The target is a SmpA/OmlA domain-containing lipoprotein from the Telluria group of bacteria.

Target sequence: MMRKLTAILLAGALLTACGMPQIHHTQLTALDKGLAPPDVVARLKLEPSVIHNAQADGRTFEFYQYRMNNGMQTDQYLIVFEGAKLVYWGYLDELRKHPDKALAAAAGQVASAVLAVR

The site centres on a short target helix carrying P37, P38, D39, V41 and A42. Around it are loop residues, including A36, K45 to P48, G83 and A84, and strands presenting I51, N53, E62 and Y64.

The binder is a 115-residue nanobody, numbered sequentially rather than by an antibody scheme.

Starting sequence: QVQLQESGGGLVQAGGSLRLSCAASGSIAGFQFMTWYRQAPGKQREWVATMRRNGKTLYASSVEGRFTLSRDNAKNTVYLQMNSLKPEDTAVYYCNLYKRGEQYWGQGTQVTVSS

A model of the two together, with the target as the first chain:
């Protein structure tokens, strides 16, 4: 029997109206490849601002977009799923240069939409 | 706070169907994610399916095409229709609702699929 006491999230109880929602770069250490989308959202404690989908080379990718605070500045950040499993995360320009050609192509397809989000 | 109760589990022959229900004690209309997980004895909890608030659904590859997630906001209930069941679908199934950083869990319902 699962005995998880995860019914209460401290982050949820602490969420007050404190301005523009963003994730911090230190939260990335909570991610593991293979996580399903709700598990990623639960670990980041924030839902994405925009979700994009793209298909390249017969493969389907879903991009969760966040504002990312890297300790110096805030910019748009992408969490990438394939087959509902977390496969990568990074900034748009890093994804467009990714060695996986299908992923890079999919990132290129969503680039205009990503850049339009402020 | 919202309480969840799963029901609809049981013993079924391979190839059969079951419909699981997750009844919430309050409105489900505001939840961002409505998710089913499952856990077989001795294994880690496995994500099964998720519905977003806008109604879009995602499925684990192992169940896609066989399971269908739906909801009834008037009854504050989320459903998992499970068709073409296989012995490997045997597990305790858990409902999870997510809103504003908080998760709500049911206590689970057992599904056993015999060959």
């Amino acid at each position: 029997m699962m005995r998880k006491l995860t019914a209460i999230l401290l982050a949820g109880a602490l969420l007050t109206a404190c301005g523009m929602p963003q994730i911090h770069h230190t939260q990335l250490t909570a991610l593991d490849k293979g996580l399903a989308p709700p598990d990623v959202v639960a670990r980041l404690k924030l839902e994405p601002s925009v979700i994009h989908n793209a298909q390249a080379d017969g493969r389907t990718f879903e991009f969760y977009q966040y504002r990312m605070n890297n300790g110096m500045q805030t910019d748009q950040y992408l969490i990438v799923f394939e087959g509902a499993k977390l496969v990568y995360w990074g900034y748009l320009d890093e994804l467009r240069k990714h060695p996986d050609k299908a992923l890079a192509a999919a990132a290129g397809q969503v680039a205009s939409a990503v850049l339009a989000v402020r | 706070q919202v309480q969840l109760q799963e029901s609809g589990g049981g013993l079924v022959q391979a190839g059969g169907s079951l419909r699981l229900s997750c009844a919430a004690s309050g409105s489900i209309a505001g939840f961002q994610f409505m998710t089913w997980y499952r856990q077989a004895p001795g294994k880690q909890r496995e994500w099964v399916a998720t519905m977003r608030r806008n109604g879009k659904t995602l499925y684990a590859s192992s169940v896609e095409g066989r399971f269908t997630l739906s909801r009834d906001n008037a009854k504050n209930t989320v459903y998992l229709q499970m068709n073409s069941l296989k012995p490997e679908d045997t597990a305790v199934y858990y409902c999870n609702l997510y809103k504003r950083g908080e998760q709500y869990w049911g206590q689970g319902t057992q599904v056993t699929v015999s060959s």

Every structure and binding effect discussed here is a computational prediction, not a measurement. Each variant is built on and compared with the current lead, initially the starting design.

## Variant 1: Q32L

Binder Q32, in CDR1, hydrogen-bonds to target E47 and rests against it. Swapped into the starting design, Q32L greatly boosts predicted binding.

Leucine still touches E47, without the hydrogen bond, and the pose shifts. Binder F33 gains target P37 and Y64, binder R53 forms a salt bridge with E47, and binder W47 leaves target P38. The benefit probably comes from this reseating. Q32L becomes the current lead.

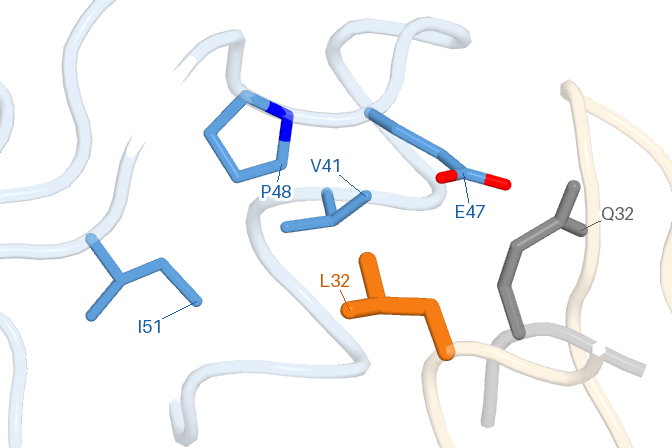
Q32L beside target V41, E47, P48 and I51, with the old side chain gray, the new one orange and target residues blue. These views use one predicted model apiece and draw its polar contacts as dashes; the text counts only contacts that most of the models share.

## Variant 2: R52T/Q103E

R52 in CDR2 lies against target I51 and forms a salt bridge with E62, while Q103 in CDR3 grazes target A42. The R52T/Q103E variant probably binds far less strongly.

No reliable pose emerges. Removing a positive charge and adding a negative one may suit this acidic site poorly, but the two effects cannot be separated.

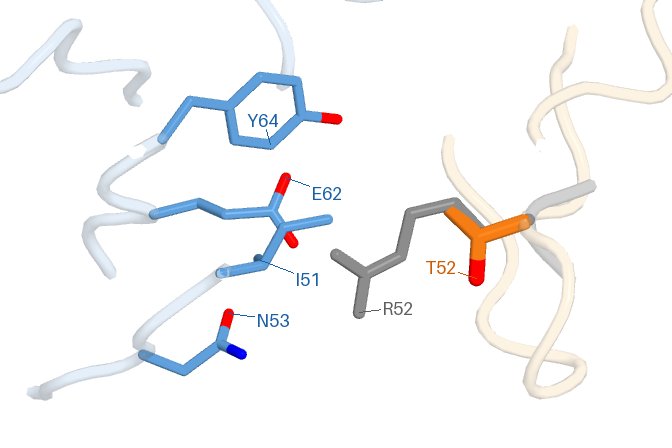
R52T with target I51, N53, E62 and Y64.

## Variant 3: F33G/K56V

F33 in CDR1 nestles among target P37, P38, V41 and Y64. K56 in CDR2 hydrogen-bonds to target N53 and pairs with E62. The F33G/K56V form is predicted to grip the target much less tightly.

Its placement is uncertain. Glycine removes the ring from a hydrophobic patch and valine cannot make lysine's polar contacts, so either could be responsible.

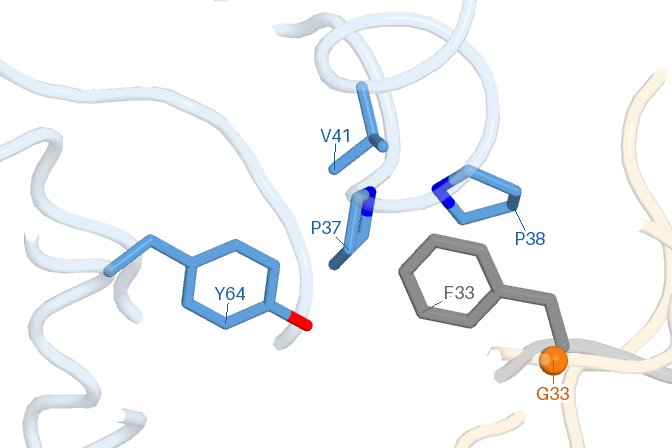
F33G overlaid on the lead's pose, with target P37, P38, V41 and Y64.

## Variant 4: R52K/R100W

Binder R52 contacts target I51 and E62, and R100 in CDR3 makes a backbone hydrogen bond to target E47. This variant probably binds the target much worse.

K52 keeps the salt bridge but loses I51, and W100 keeps the backbone bond. Binder K56 loses target N53 and E62, although binder L58 gains target A84. A disturbed CDR2 network is a plausible cause, but the bulky tryptophan may also contribute.

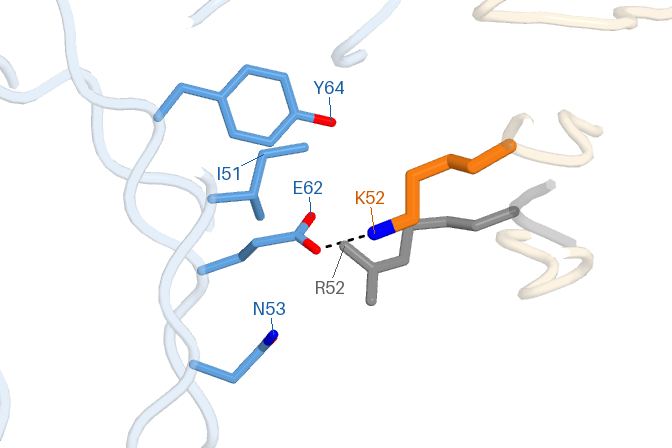
R52K near target I51, N53, E62 and Y64.

## Variant 5: F33W/R100K

These substitutions enlarge the binder ring that sits on target P37, P38, V41 and Y64 and replace the arginine whose backbone bonds to E47. The likely effect is that binding gets much weaker.

W33 reaches the same residues, but K100 has no lasting contact. Binder R52 and R53 lose their salt bridges and K56 its bond to target N53, while binder W47 regains P38. The larger ring may nudge CDR2 out of position, though this pair does not isolate it.

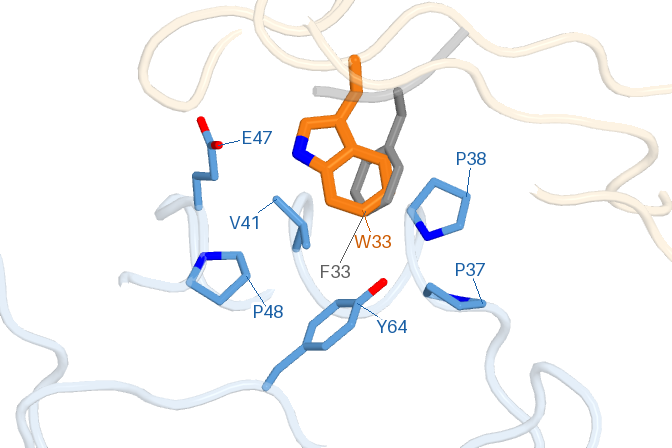
F33W with target P37, P38, V41, E47, P48 and Y64.

## Variant 6: T50R

T50 in CDR2 sits against target P38. Set against the current lead, T50R is predicted to bind far more weakly.

The complex has no dependable pose. A long, charged arginine probably cannot fit where a small threonine meets the helix.

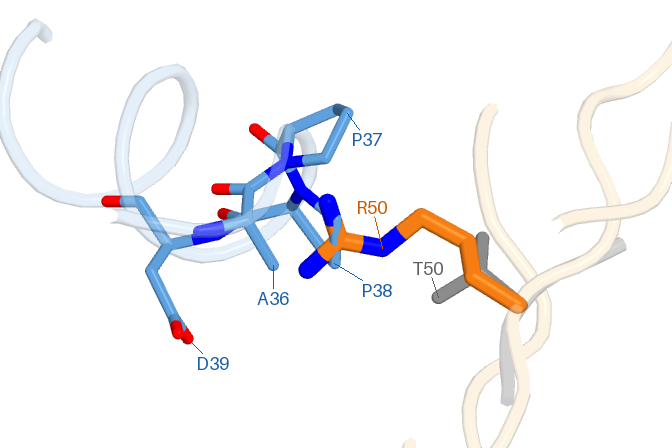
T50R overlaid on the lead's pose, with target A36, P37, P38 and D39.

## Variant 7: Y98D

Y98 in CDR3 covers target V41 and A42 and hydrogen-bonds to the backbone of L46. Introduced into the current lead, Y98D severely impairs modelled binding.

Aspartate only brushes P38, V41 and A42. It likely gives up hydrophobic contact while placing a charge, which is costly to strip of water, beside a nonpolar surface.

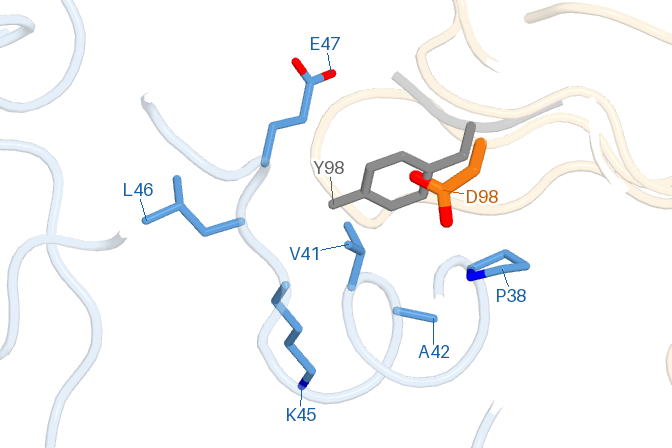
Y98D with target P38, V41, A42 and K45 to E47.

## Variant 8: R52T/Y98L

Binder R52 engages target I51 and E62, and binder Y98 engages V41, A42 and the L46 backbone. The R52T/Y98L variant probably binds about as strongly as the current lead, which stays in place.

T52 makes no stable contact, L98 retains V41 and A42, and binder L58 gains target A84. Neither the arginine nor the tyrosine's hydrogen bond is therefore indispensable. Leucine may be offsetting a loss at 52, or both substitutions may be nearly neutral.

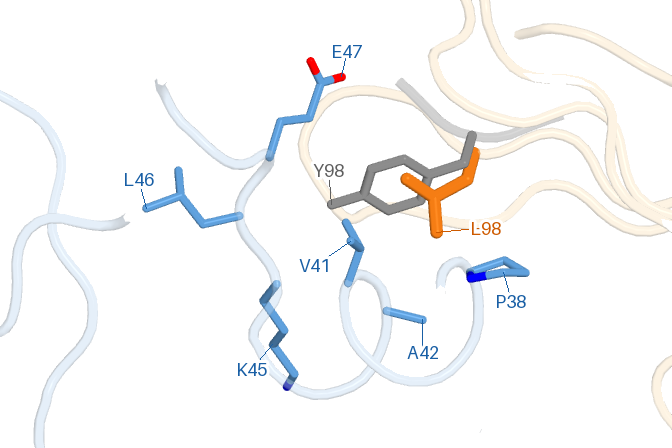
Y98L with target P38, V41, A42 and K45 to E47.

## Variant 9: F33W

Here the only residue changed is binder F33, the ring against target P37, P38, V41 and Y64. The F33W form is expected to hold the target far less tightly.

Tryptophan loses P37, binder K56 loses its bond to target N53, and binder W47 picks up P38. F33W is thus damaging without R100K, which suggests that this patch selects for shape as well as hydrophobicity.

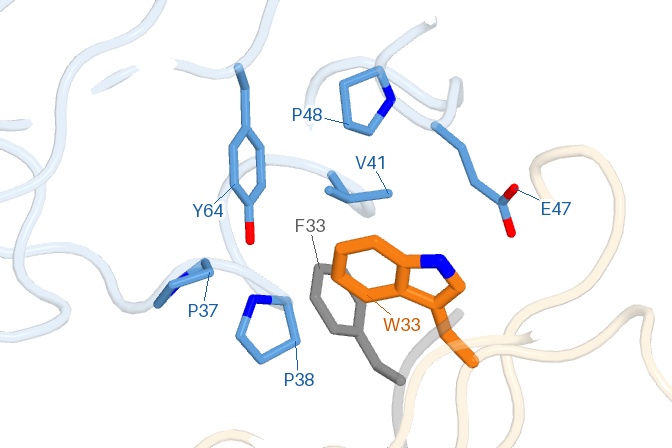
F33W among target P37, P38, V41, E47, P48 and Y64.

## Variant 10: L58F/Y98L

L58 in CDR2 only skims target P37, E62 and A84. Binder Y98 lies on V41 and A42 and bonds to the L46 backbone. This variant probably binds the target better.

F58 settles against E62 and A84, and L98 keeps V41 and A42, although binder K56 loses target N53. The ring plausibly fills space that leucine left open, but neither substitution is tested alone. Both carry forward into the current lead.

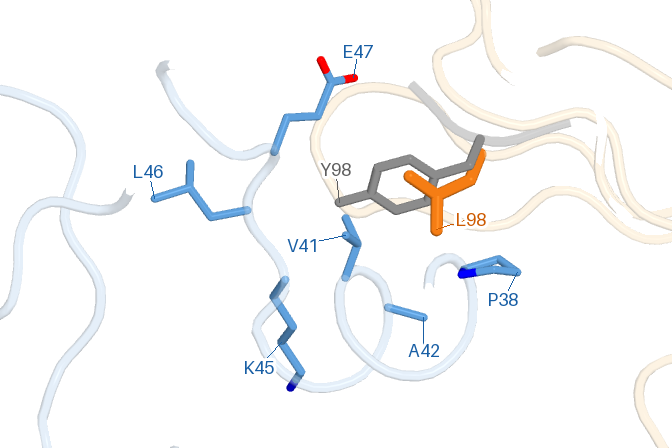
Y98L beside target P38, V41, A42 and K45 to E47.

## Variant 11: R100E/G101N

In CDR3, R100 bonds through its backbone to target E47, and G101 lightly touches target V41, A42 and K45 to E47. The likely effect is that binding stays about the same, so the lead is unchanged.

E100 preserves the backbone bond despite the charge reversal. N101 gains contact with K45 while binder Q103 loses its contact with A42, possibly an even trade.

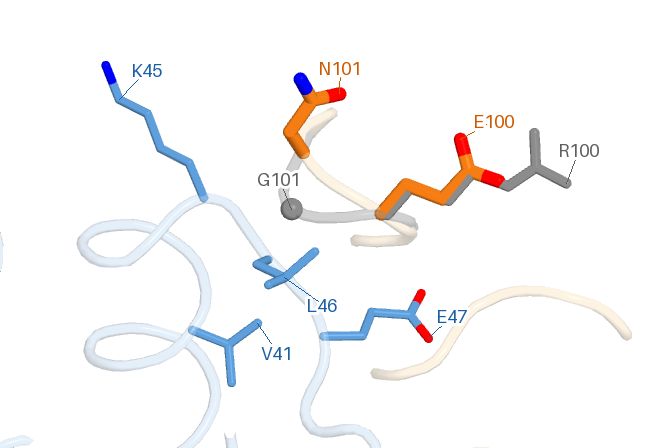
R100E/G101N with target V41, K45, L46 and E47.

## Variant 12: N54D/R100E

N54 in CDR2 has no persistent target contact, and binder R100 has its backbone bond to target E47. Compared with the current lead, N54D/R100E is predicted to bind tighter.

D54 also lacks a steady partner, E100 keeps the bond, and binder F58 loses target E62. These contacts do not explain the gain, and neither substitution is isolated. The pair joins the current lead.

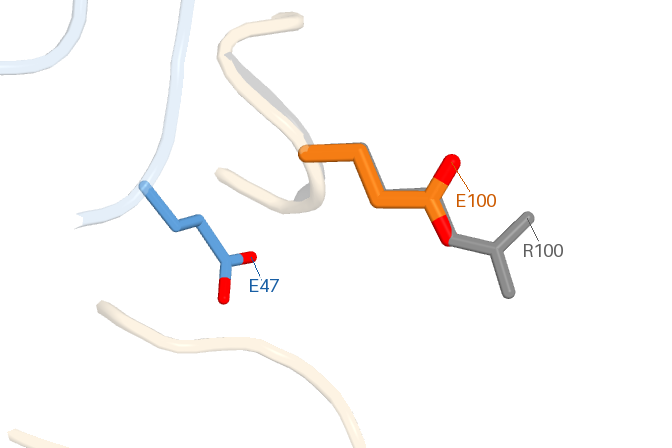
R100E next to target E47.

## Variant 13: L32D

In the current lead, binder L32 rests on target V41 and E47. Swapping in L32D sharply reduces predicted binding.

No convincing pose is found. Aspartate would offer V41 little nonpolar surface and would probably repel E47.

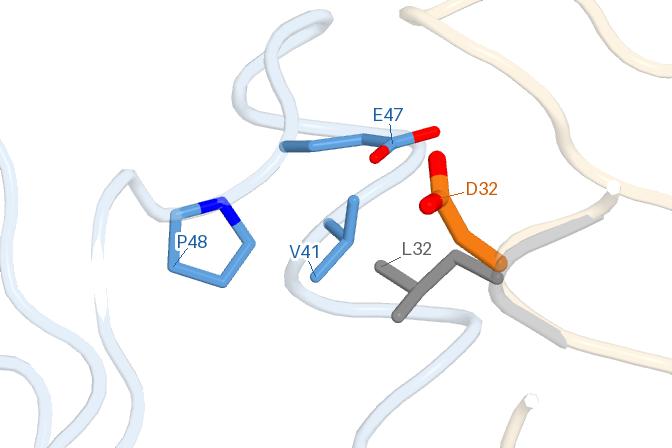
L32D overlaid on the lead's pose, with target V41, E47 and P48.

## Variant 14: F33L

Binder F33 still spans target P37, P38, V41 and Y64. The F33L variant probably binds much less strongly.

The binder cannot be placed reliably. Aromatic faces stack well against prolines, and a smaller, branched leucine presumably cannot reproduce that fit.

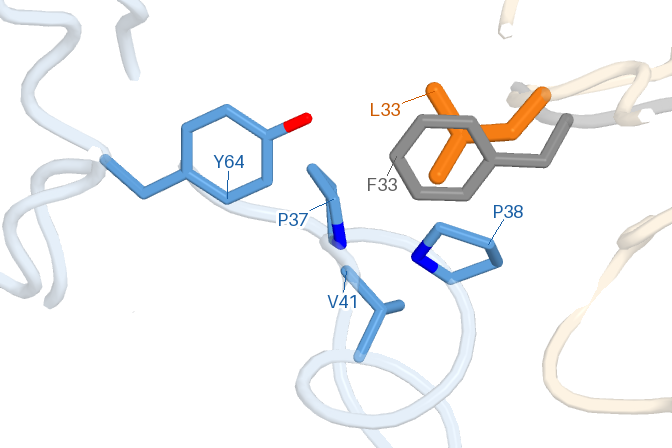
F33L with target P37, P38, V41 and Y64.

## Variant 15: L32I/F58I

Binder L32 touches target V41 and E47, while binder F58 now lies on G83 and A84. The L32I/F58I form is modelled as gripping the target far less tightly.

I32 keeps E47 but loses V41, I58 contacts P37 instead of the G83 and A84 loop, and binder R52 loses a hydrogen bond to target Y64. Isoleucine branches close to the backbone and may have an unsuitable shape at either position or both.

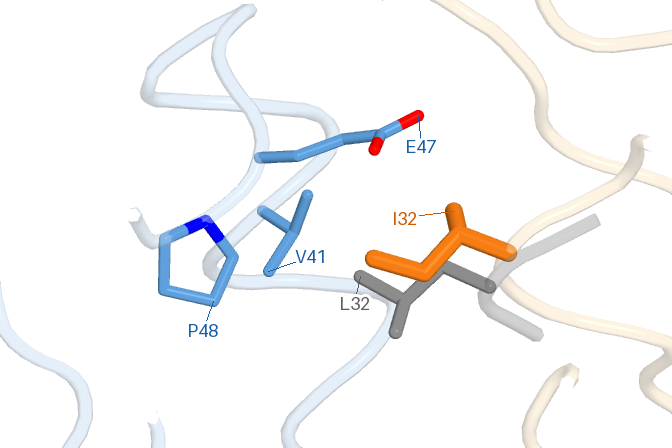
L32I with target V41, E47 and P48.

## Variant 16: R52V/G101D

Binder R52 leans on target I51, pairs with E62 and hydrogen-bonds to Y64. Binder G101 grazes V41, A42 and K45 to E47. This variant probably binds the target far worse.

V52 has no lasting contact. D101 meets K45 and binder K56 regains target N53, but binder L98 loses V41 and Q103 loses A42. The cost could come from the missing arginine contacts, from aspartate displacing CDR3, or from both.

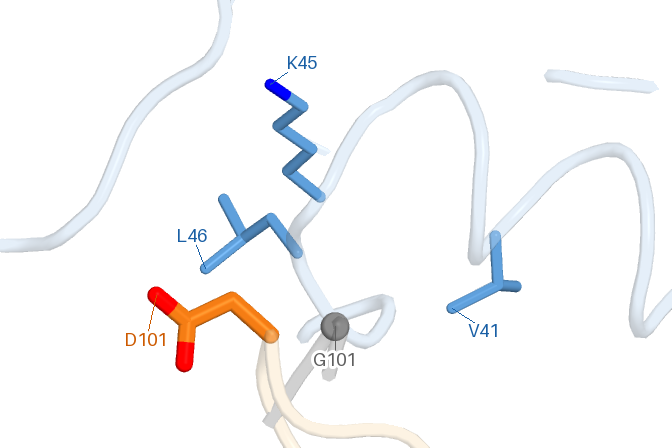
G101D with target V41, K45 and L46.

## The resulting design

The best design overall is variant 12, which carries Q32L/N54D/L58F/Y98L/R100E. It is predicted to bind far better than the starting nanobody, with a confidently modelled interface.

Final sequence: QVQLQESGGGLVQAGGSLRLSCAASGSIAGFLFMTWYRQAPGKQREWVATMRRDGKTFYASSVEGRFTLSRDNAKNTVYLQMNSLKPEDTAVYYCNLLKEGEQYWGQGTQVTVSS

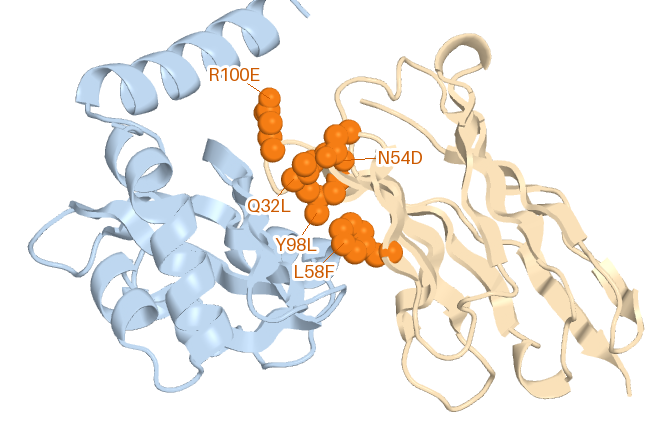
The whole final complex, with the target pale blue, the binder pale orange and side chains that differ from the start as orange spheres.

The predictions favor a closely fitted hydrophobic centre over the target helix. That means phenylalanine at binder position 33 against P37, P38, V41 and Y64, leucine at 32 against V41 and E47, and a small residue such as threonine at 50 against P38. Position 98 needs nonpolar surface for V41 and A42. Leucine serves well there when paired with phenylalanine at 58, which reaches target G83 and A84.

Around that centre, the favored design meets target E62 with binder R52 and K56, and target E47 with binder R53, although R52 is replaceable in one combination. Position 100 bonds through its backbone and accepts glutamate. Binder Q103 touches target A42. In the framework, Y37 hydrogen-bonds to target D39 and W47 covers target A36 and A84, but neither is varied, so their importance is untested.

The predictions argue against aspartate at 32 or 98, arginine at 50, and either tryptophan or leucine at 33. At this site, a hydrophobic side chain appears to need the matching shape too.